Side chain choices in a minibinder for a winged helix protein

The target was a bacterial winged helix DNA-binding domain-containing protein, or possibly one domain of it: MEIDKIIHEPARLRIMMILAGLEQADFKFLVTTLSLTRGNLSRHMEKLESAGYLKVKKSFKGKVPNTSYQLTQEGSKALAQYWENLDAVRRSGEPLINTDS

The starting design was a minibinder of 93 residues: MSKEDRKALKEAKKAMAKLIEIAEKISKPISVKEMVRLGKEAMKYIELFRRLGKLSPAVSKKDILKTVLKLEDAIAEFLDRYEKELKKEKASQ

Co-folded model of the target and the binder:
């Protein structure tokens, strides 16, 4: 059981959790919300899409191109599994934070 | 606003309150096991909010966004501490 390196990156985890809470979000919304450069966000979205975690829909708002995203079923399952895999990796090492007993 | 919209908004506000509470718990010094448990619980409320937003346009994207971002900040800080502790262990081996 290994942690999913696609999900275990701060921006990509953020993106996936936002999409889990919204039905969809477009590229411009995500750029603004995450305060990322367009190129940086584009690279993250490409990694998530290549992993099969996103559906991509290209459209137009008037004459302006628009790209929107949704989690695939595989993406939703992978995000849920990420939490399970994180606990498994933790068991191979010590707890990060002291726990009271 | 319709009766259905008011009901969906009420439930969405409950889900957001739970997510804020979870974010506060994750921000405290807790074990990885407890953080995972809280994260799984948070995913349940995020999914509930998404369903409520599909049922009613009164449930706004902006309401959940602020809450999810707060939760994500807490998770990101936790995971950063985890990575630092893991690196210390490797360096000491």
């Amino acid at each position: 059981m290994e942690i999913d390196k696609i999900i275990h990156e701060p921006a990509r985890l953020r993106i996936m959790m936002i999409l889990a809470g919204l039905e969809q979000a477009d590229f411009k919304f995500l750029v603004t919300t995450l305060s990322l450069t367009r190129g940086n966000l584009s690279r993250h979205m490409e990694k998530l899409e290549s992993a099969g975690y996103l559906k991509v829909k290209k459209s137009f708002k008037g004459k302006v191109p628009n790209t929107s995203y949704q989690l695939t079923q595989e993406g939703s399952k992978a995000l849920a599994q990420y939490w399970e895999n994180l606990d498994a990796v933790r068991r191979s090492g010590e707890p990060l934070i002291n726990t009271d007993s | 606003m319709s009766k259905e919209d008011r009901k969906a908004l009420k439930e969405a506000k409950k889900a957001m309150a739970k997510l804020i509470e979870i974010a506060e718990k994750i921000s405290k010094p807790i074990s990885v096991k407890e953080m995972v448990r809280l994260g799984k619980e948070a995913m349940k409320y995020i999914e509930l909010f998404r369903r409520l937003g599909k049922l009613s346009p009164a449930v706004s994207k902006k309401d959940i966004l602020k809450t999810v971002l707060k939760l994500e900040d807490a998770i990101a800080e936790f995971l950063d501490r985890y990575e630092k502790e893991l690196k210390k262990e490797k360096a000491s081996q």

The site on the target was mostly helical. One stretch presented P10, L13, R14, M17, I18, A20 and G21, then led into a loop bearing L22, E23 and Q24. F29, T33 and L34 followed, and a later helical segment supplied L79 and W83 along with the charged E84, D87 and R90.

All structures and binding outcomes described here were computed by a predictive model, and none was measured. Each round compared one binder mutation with the baseline, the best design up to that point. The first baseline was the starting design, which the model could not place reliably on the target.

Round 1 changed R to W at position 81, in the binder's third helix, and predicted affinity fell. A flexible cation had become a large aromatic group, but neither design had a dependable pose from which to explain the loss.

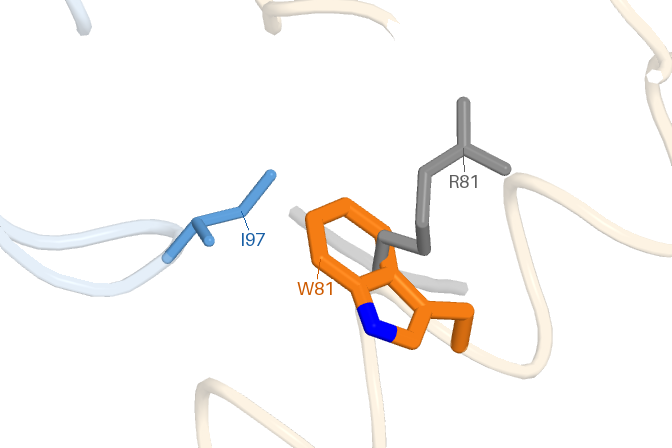
R to W at position 81, with the old side chain in gray, the new one in orange and target residue I97 in blue. Dashes in these pictures mark polar contacts in a single prediction; some don't hold up in repeat predictions, and the text doesn't count them.

Round 2 changed L to R at position 69, on the same helix, and came out behind in the prediction. Charge replaced a hydrocarbon side chain, and the binder's placement remained too uncertain to say what either residue touched.

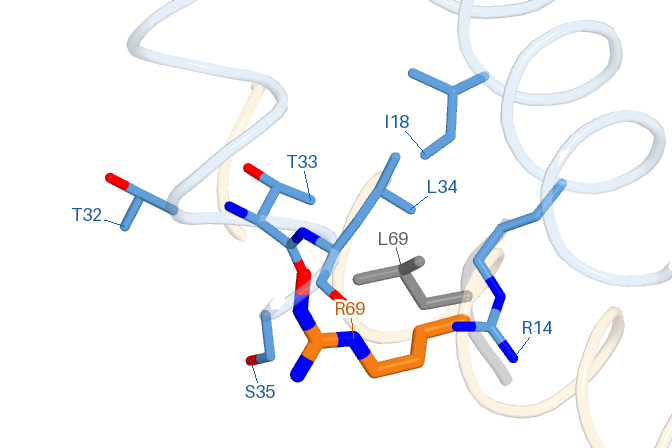
L to R at position 69, with target residues including R14, I18, T33 and L34.

Round 3 changed R to K at position 50, in the second helix, and the predicted effect was negative. Lysine preserved the positive charge, and there were no trustworthy contacts to account for the difference. The starting design remained the baseline.

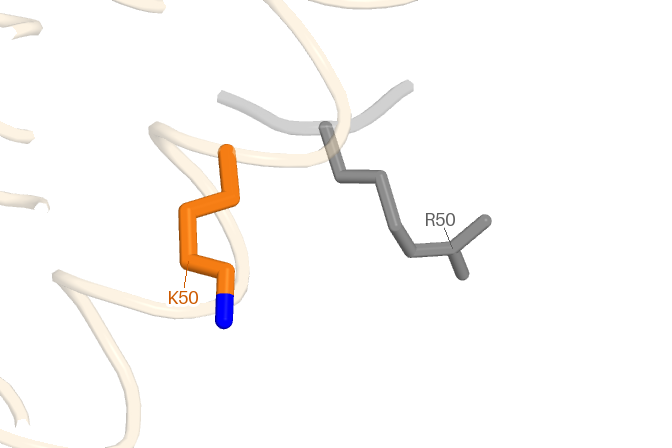
R to K at position 50, with the old binder laid onto the new pose and no target residue near enough to draw.

Round 4 changed E to T at position 72, in the third helix, and predicted affinity rose sharply. The binder now took a defined position, with T72 lying against target R14 and M17 and forming a hydrogen bond to R14. A long, charged glutamate was probably costly to bury there, whereas a compact, neutral threonine could let the surfaces meet. This variant became the baseline.

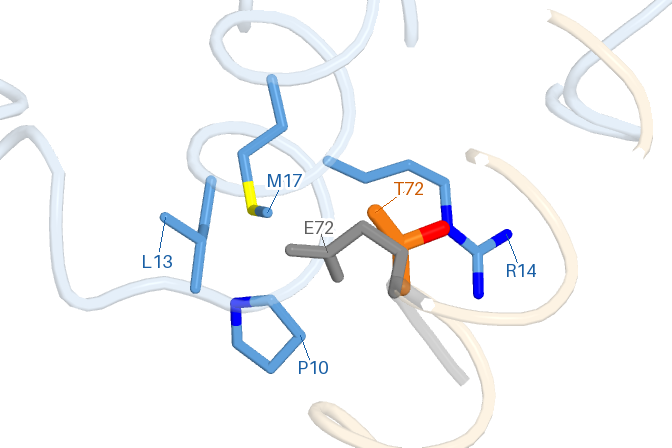
E to T at position 72, with target P10, L13, R14 and M17.

Round 5 changed K to Y at position 40, in the second helix, and was predicted to destabilize the complex greatly. The lysine had rested against target W83 and formed salt bridges with E84 and D87. Tyrosine touched the same residues but could not pair with their charges, a likely cause of the loss. New contacts elsewhere, including binder V36 and R37 with target R90, did not compensate.

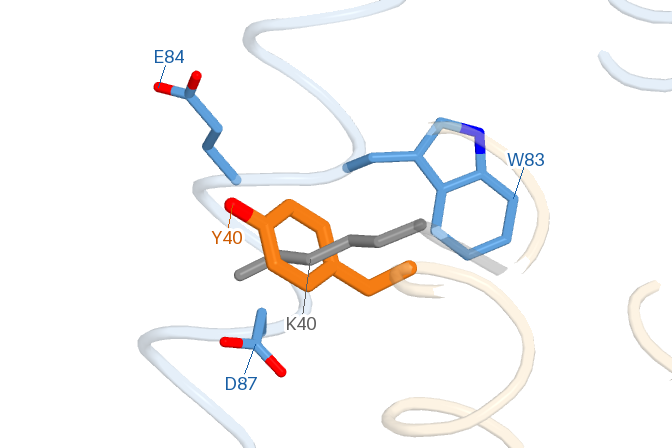
K to Y at position 40, with target W83, E84 and D87.

Round 6 changed I to H at position 46, also in the second helix, and came out far behind in the prediction. Isoleucine had covered target A20, and with histidine the complex no longer had a reliable arrangement. A polar ring was presumably a poor partner for the alanine's methyl group.

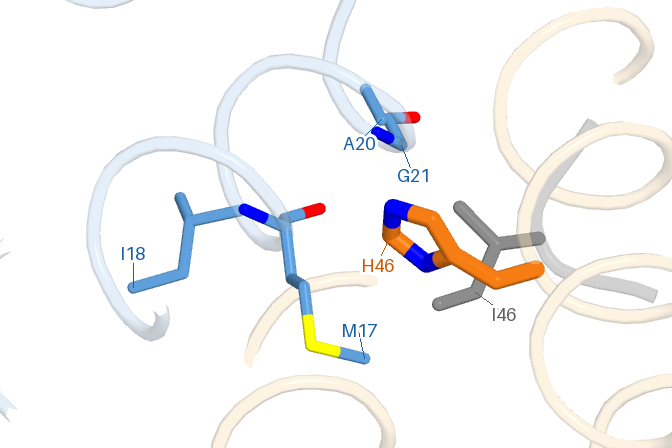
I to H at position 46, with the variant laid onto the earlier pose beside target M17, I18, A20 and G21.

Round 7 changed T to I at position 72, and predicted affinity fell steeply. The defined pose, in which threonine met target R14 and M17, was lost. Isoleucine is branched like threonine but is larger and has no hydroxyl group, so either crowding or lost polarity could have been responsible. T72 was retained.

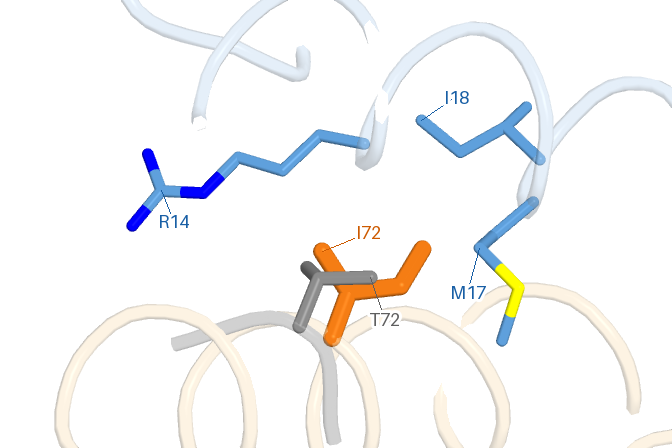
T to I at position 72, with target R14, M17 and I18.

Round 8 changed K to Y at position 54, in the second helix, with a strongly negative predicted effect. Both side chains lay against target E23. In the variant, E23 lost its salt bridge to binder R50 and paired with binder K61 instead. Removing a positive charge beside this glutamate may have mattered, although the contacts did not explain so large a loss.

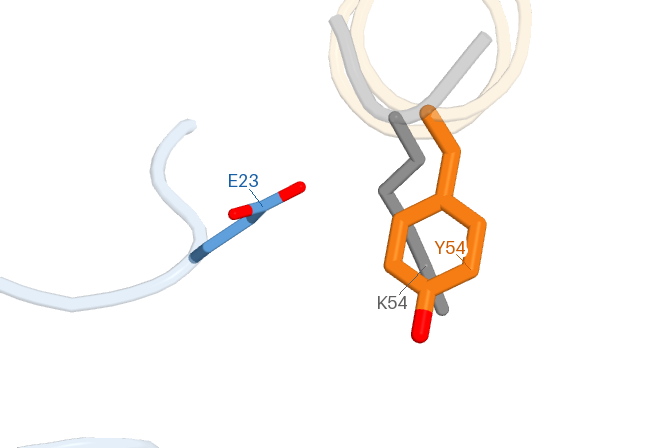
K to Y at position 54, with target E23.

Round 9 changed I to L at position 75, in the third helix, and was predicted to destabilize the complex. Both isomers touched target M17 and W83. The salt bridge from binder R50 to target E23 disappeared elsewhere, but nothing at the mutated position clearly accounted for the result.

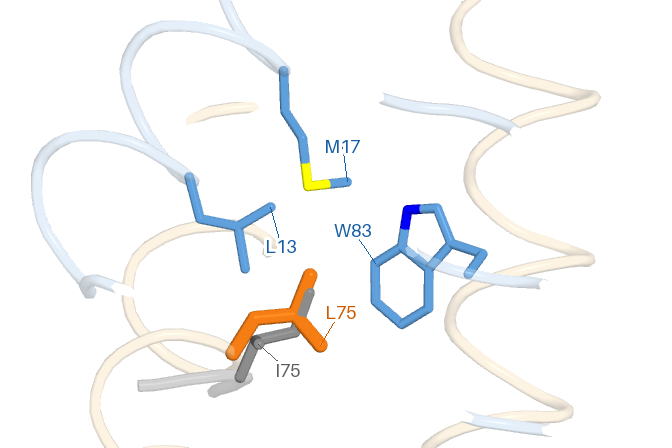
I to L at position 75, with target L13, M17 and W83.

Round 10 changed A to I at position 76, in the third helix, and came out ahead in the prediction. Alanine had only grazed target P10, whereas isoleucine sat against both P10 and R14, apparently filling spare room with nonpolar surface. Binder T72 gained contact with target L13, while binder V68 and L69 drew away from target I18 and T33, respectively. T72 also lost its hydrogen bond to R14, which suggested that the threonine's size mattered more than that bond. I76 joined T72 in the baseline.

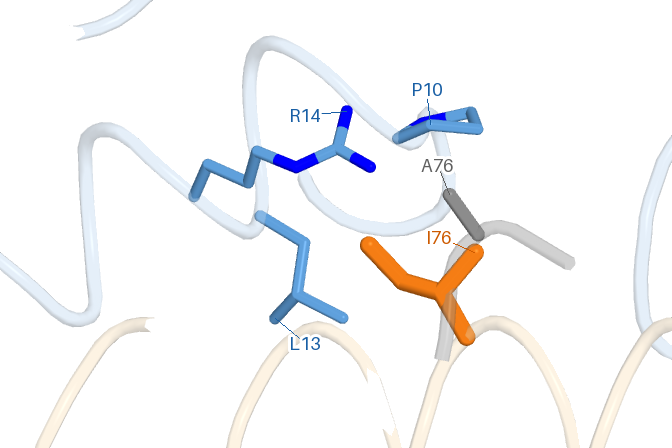
A to I at position 76, with target P10, L13 and R14.

Round 11 changed D to E at position 80, a turn farther along the helix, and predicted affinity was essentially unchanged. Aspartate had made no consistent contact, and the longer glutamate only brushed target P10, as might be expected at the edge of an interface. The mutation was not kept.

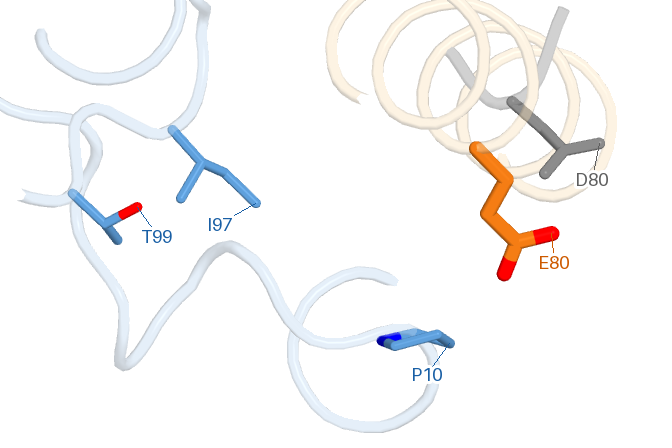
D to E at position 80, with target P10, I97 and T99.

Round 12 changed L to Y at position 79, in the third helix, and was predicted to destabilize the complex severely. Leucine had nestled against target H8 and L86, but the tyrosine variant could not be placed with confidence. The space probably could not accommodate a longer, rigid ring with a polar tip.

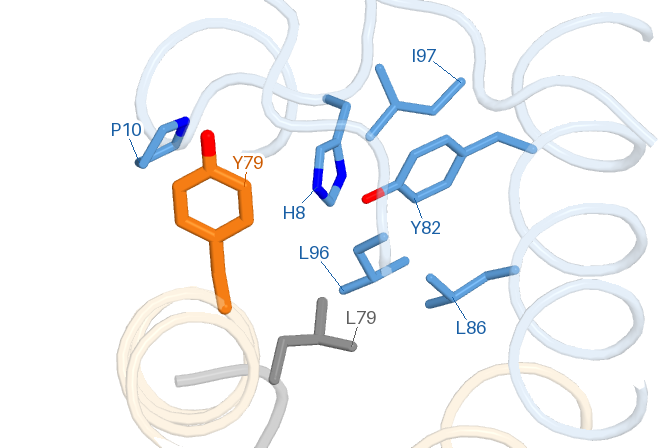
L to Y at position 79, with target residues including H8, P10, Y82 and L86.

Round 13 changed L to W at position 69, and predicted affinity fell. Leucine had touched target R14 and I18, and tryptophan kept R14 but exchanged I18 for L34. Binder V68 recovered its contact with I18, and binder T72 its hydrogen bond to R14. That the variant still lost ground suggested that the bulky indole fitted this surface less well.

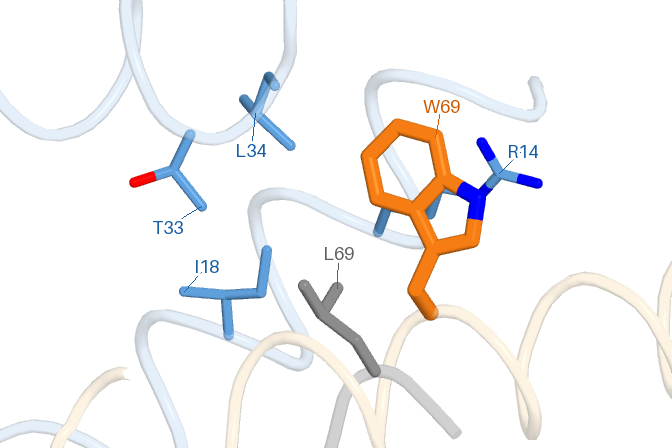
L to W at position 69, with target R14, I18, T33 and L34.

Round 14 changed L to A at position 65, in the third helix, and was predicted to stabilize the complex. Leucine had reached target I18, L22, F29 and T33, of which alanine retained only F29. However, binder K61 now lay against F29 and formed a hydrogen bond to the backbone of target Q24, and binder V68 regained target I18. Binder K40 lost some packing against target E84. Trimming the side chain may have let its neighbors settle closer to the target. A65 was carried into the baseline.

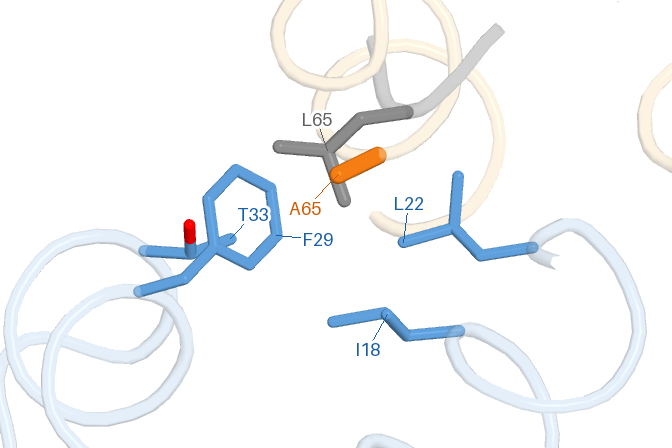
L to A at position 65, with target I18, L22, F29 and T33.

Round 15 changed L to K at position 69, and the predicted effect was neutral. In this baseline, leucine contacted target R14, I18, T33 and L34. Lysine kept T33 and L34 but brought its positive charge near R14. Among other shifts, binder E83 gained a hydrogen bond to target H8, which may have offset some repulsion. Leucine stayed.

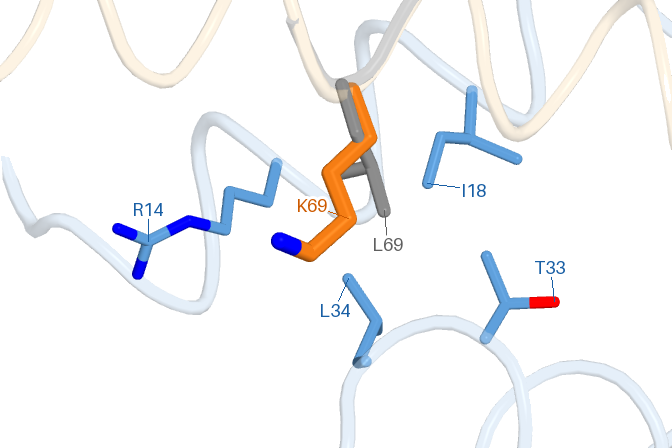
L to K at position 69, with target R14, I18, T33 and L34.

Round 16 changed Y to Q at position 82, in the binder's third helix, and came out level in the prediction. Tyrosine had no lasting contact with the target, while glutamine reached target L96. This loop contact seemed to add little, and the baseline stood.

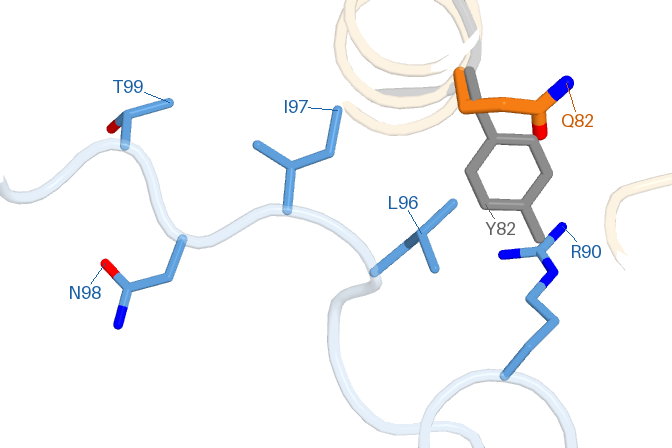
Y to Q at position 82, with target residues including R90, L96 and I97.

Round 17 again changed I to L at position 75, now alongside binder A65 and I76, and predicted affinity held about steady. Either isomer rested on target W83 alone. The contrast with round 9 suggested that the cost of this exchange depended on the surrounding residues. Isoleucine was kept.

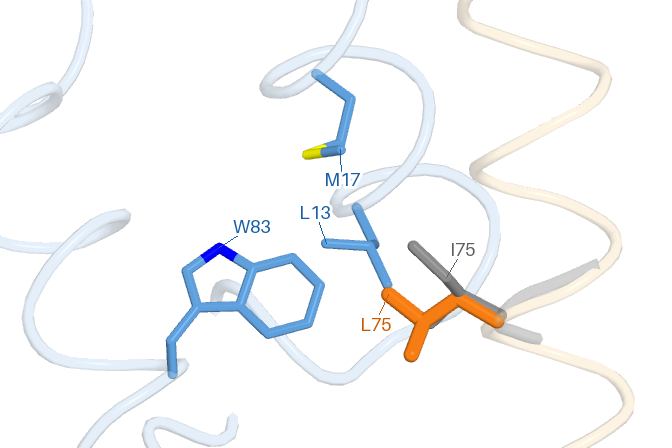
I to L at position 75, with target L13, M17 and W83.

Round 18 changed R to F at position 50, with no appreciable predicted effect. Phenylalanine preserved the packing along target G21, L22 and E23, as well as the hydrogen bond between the binder backbone and that of G21. It gave up the salt bridge to E23, which therefore appeared dispensable here. The baseline retained arginine.

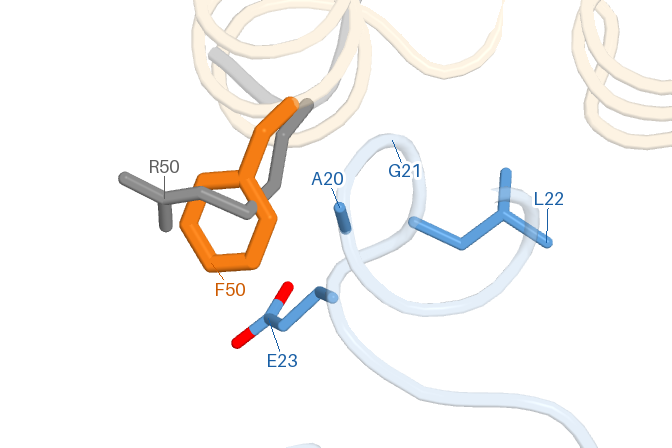
R to F at position 50, with target A20, G21, L22 and E23.

Round 19 changed I to W at position 64, in the third helix, and predicted affinity stayed about the same. Both residues lay over target G21 and L22, and tryptophan added a hydrogen bond to the backbone of target I18. Elsewhere, binder I46 reached target M17, while binder R50 lost its backbone hydrogen bond to G21. These and other gains and losses plausibly cancelled, and the mutation was not adopted.

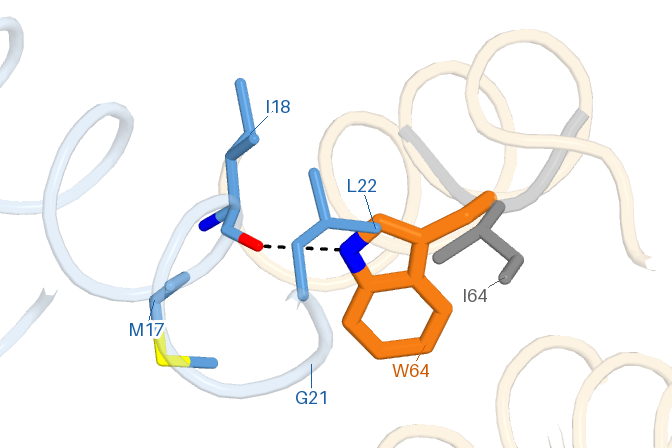
I to W at position 64, with target M17, I18, G21 and L22.

The best design overall was the baseline from round 14, which combined E to T at position 72, A to I at position 76 and L to A at position 65. It came out far ahead of the start in the prediction and had a confidently modelled interface.

Its sequence was: MSKEDRKALKEAKKAMAKLIEIAEKISKPISVKEMVRLGKEAMKYIELFRRLGKLSPAVSKKDIAKTVLKLTDAIIEFLDRYEKELKKEKASQ

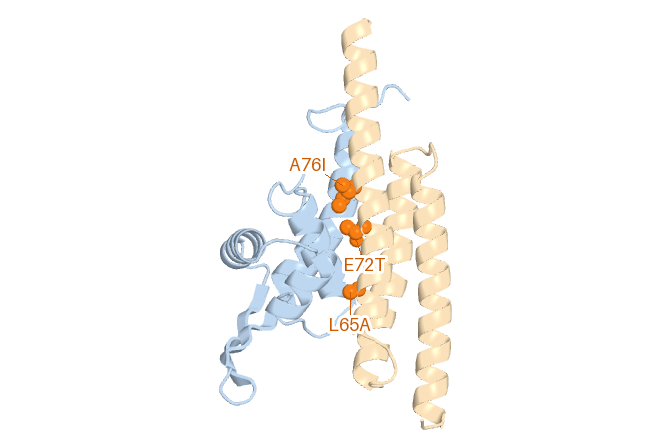
The final complex, with the target in pale blue, the binder in pale orange and the side chains that differ from the start as orange spheres.

The predictions favored a binder whose third helix laid a closely fitted, largely nonpolar face against the target. This meant a compact threonine at position 72 against target L13, R14 and M17, a larger hydrophobic residue at 76 over P10 and R14, and a small one at 65 beside F29. Binder I64, V68, L69 and I75 extended that face, while K61 bonded to the backbone of target Q24 and D73 paired with target R14. On the second helix, the predictions favored isoleucine at 46 against target A20, and lysines at 40 and 54 near target E84 and E23. Binder M43 lay against target M17, L79 and W83, although it was never varied.

The predictions argued against glutamate or isoleucine at binder position 72, histidine at 46, tryptophan at 69, and tyrosine at 40, 54 or 79. Once the pose was defined, they tolerated phenylalanine at 50, tryptophan at 64, lysine at 69, glutamate at 80 and glutamine at 82, without benefit. Overall, they favored side chains sized to the space available, with positive charge kept at positions 40 and 54 beside the target's acidic residues.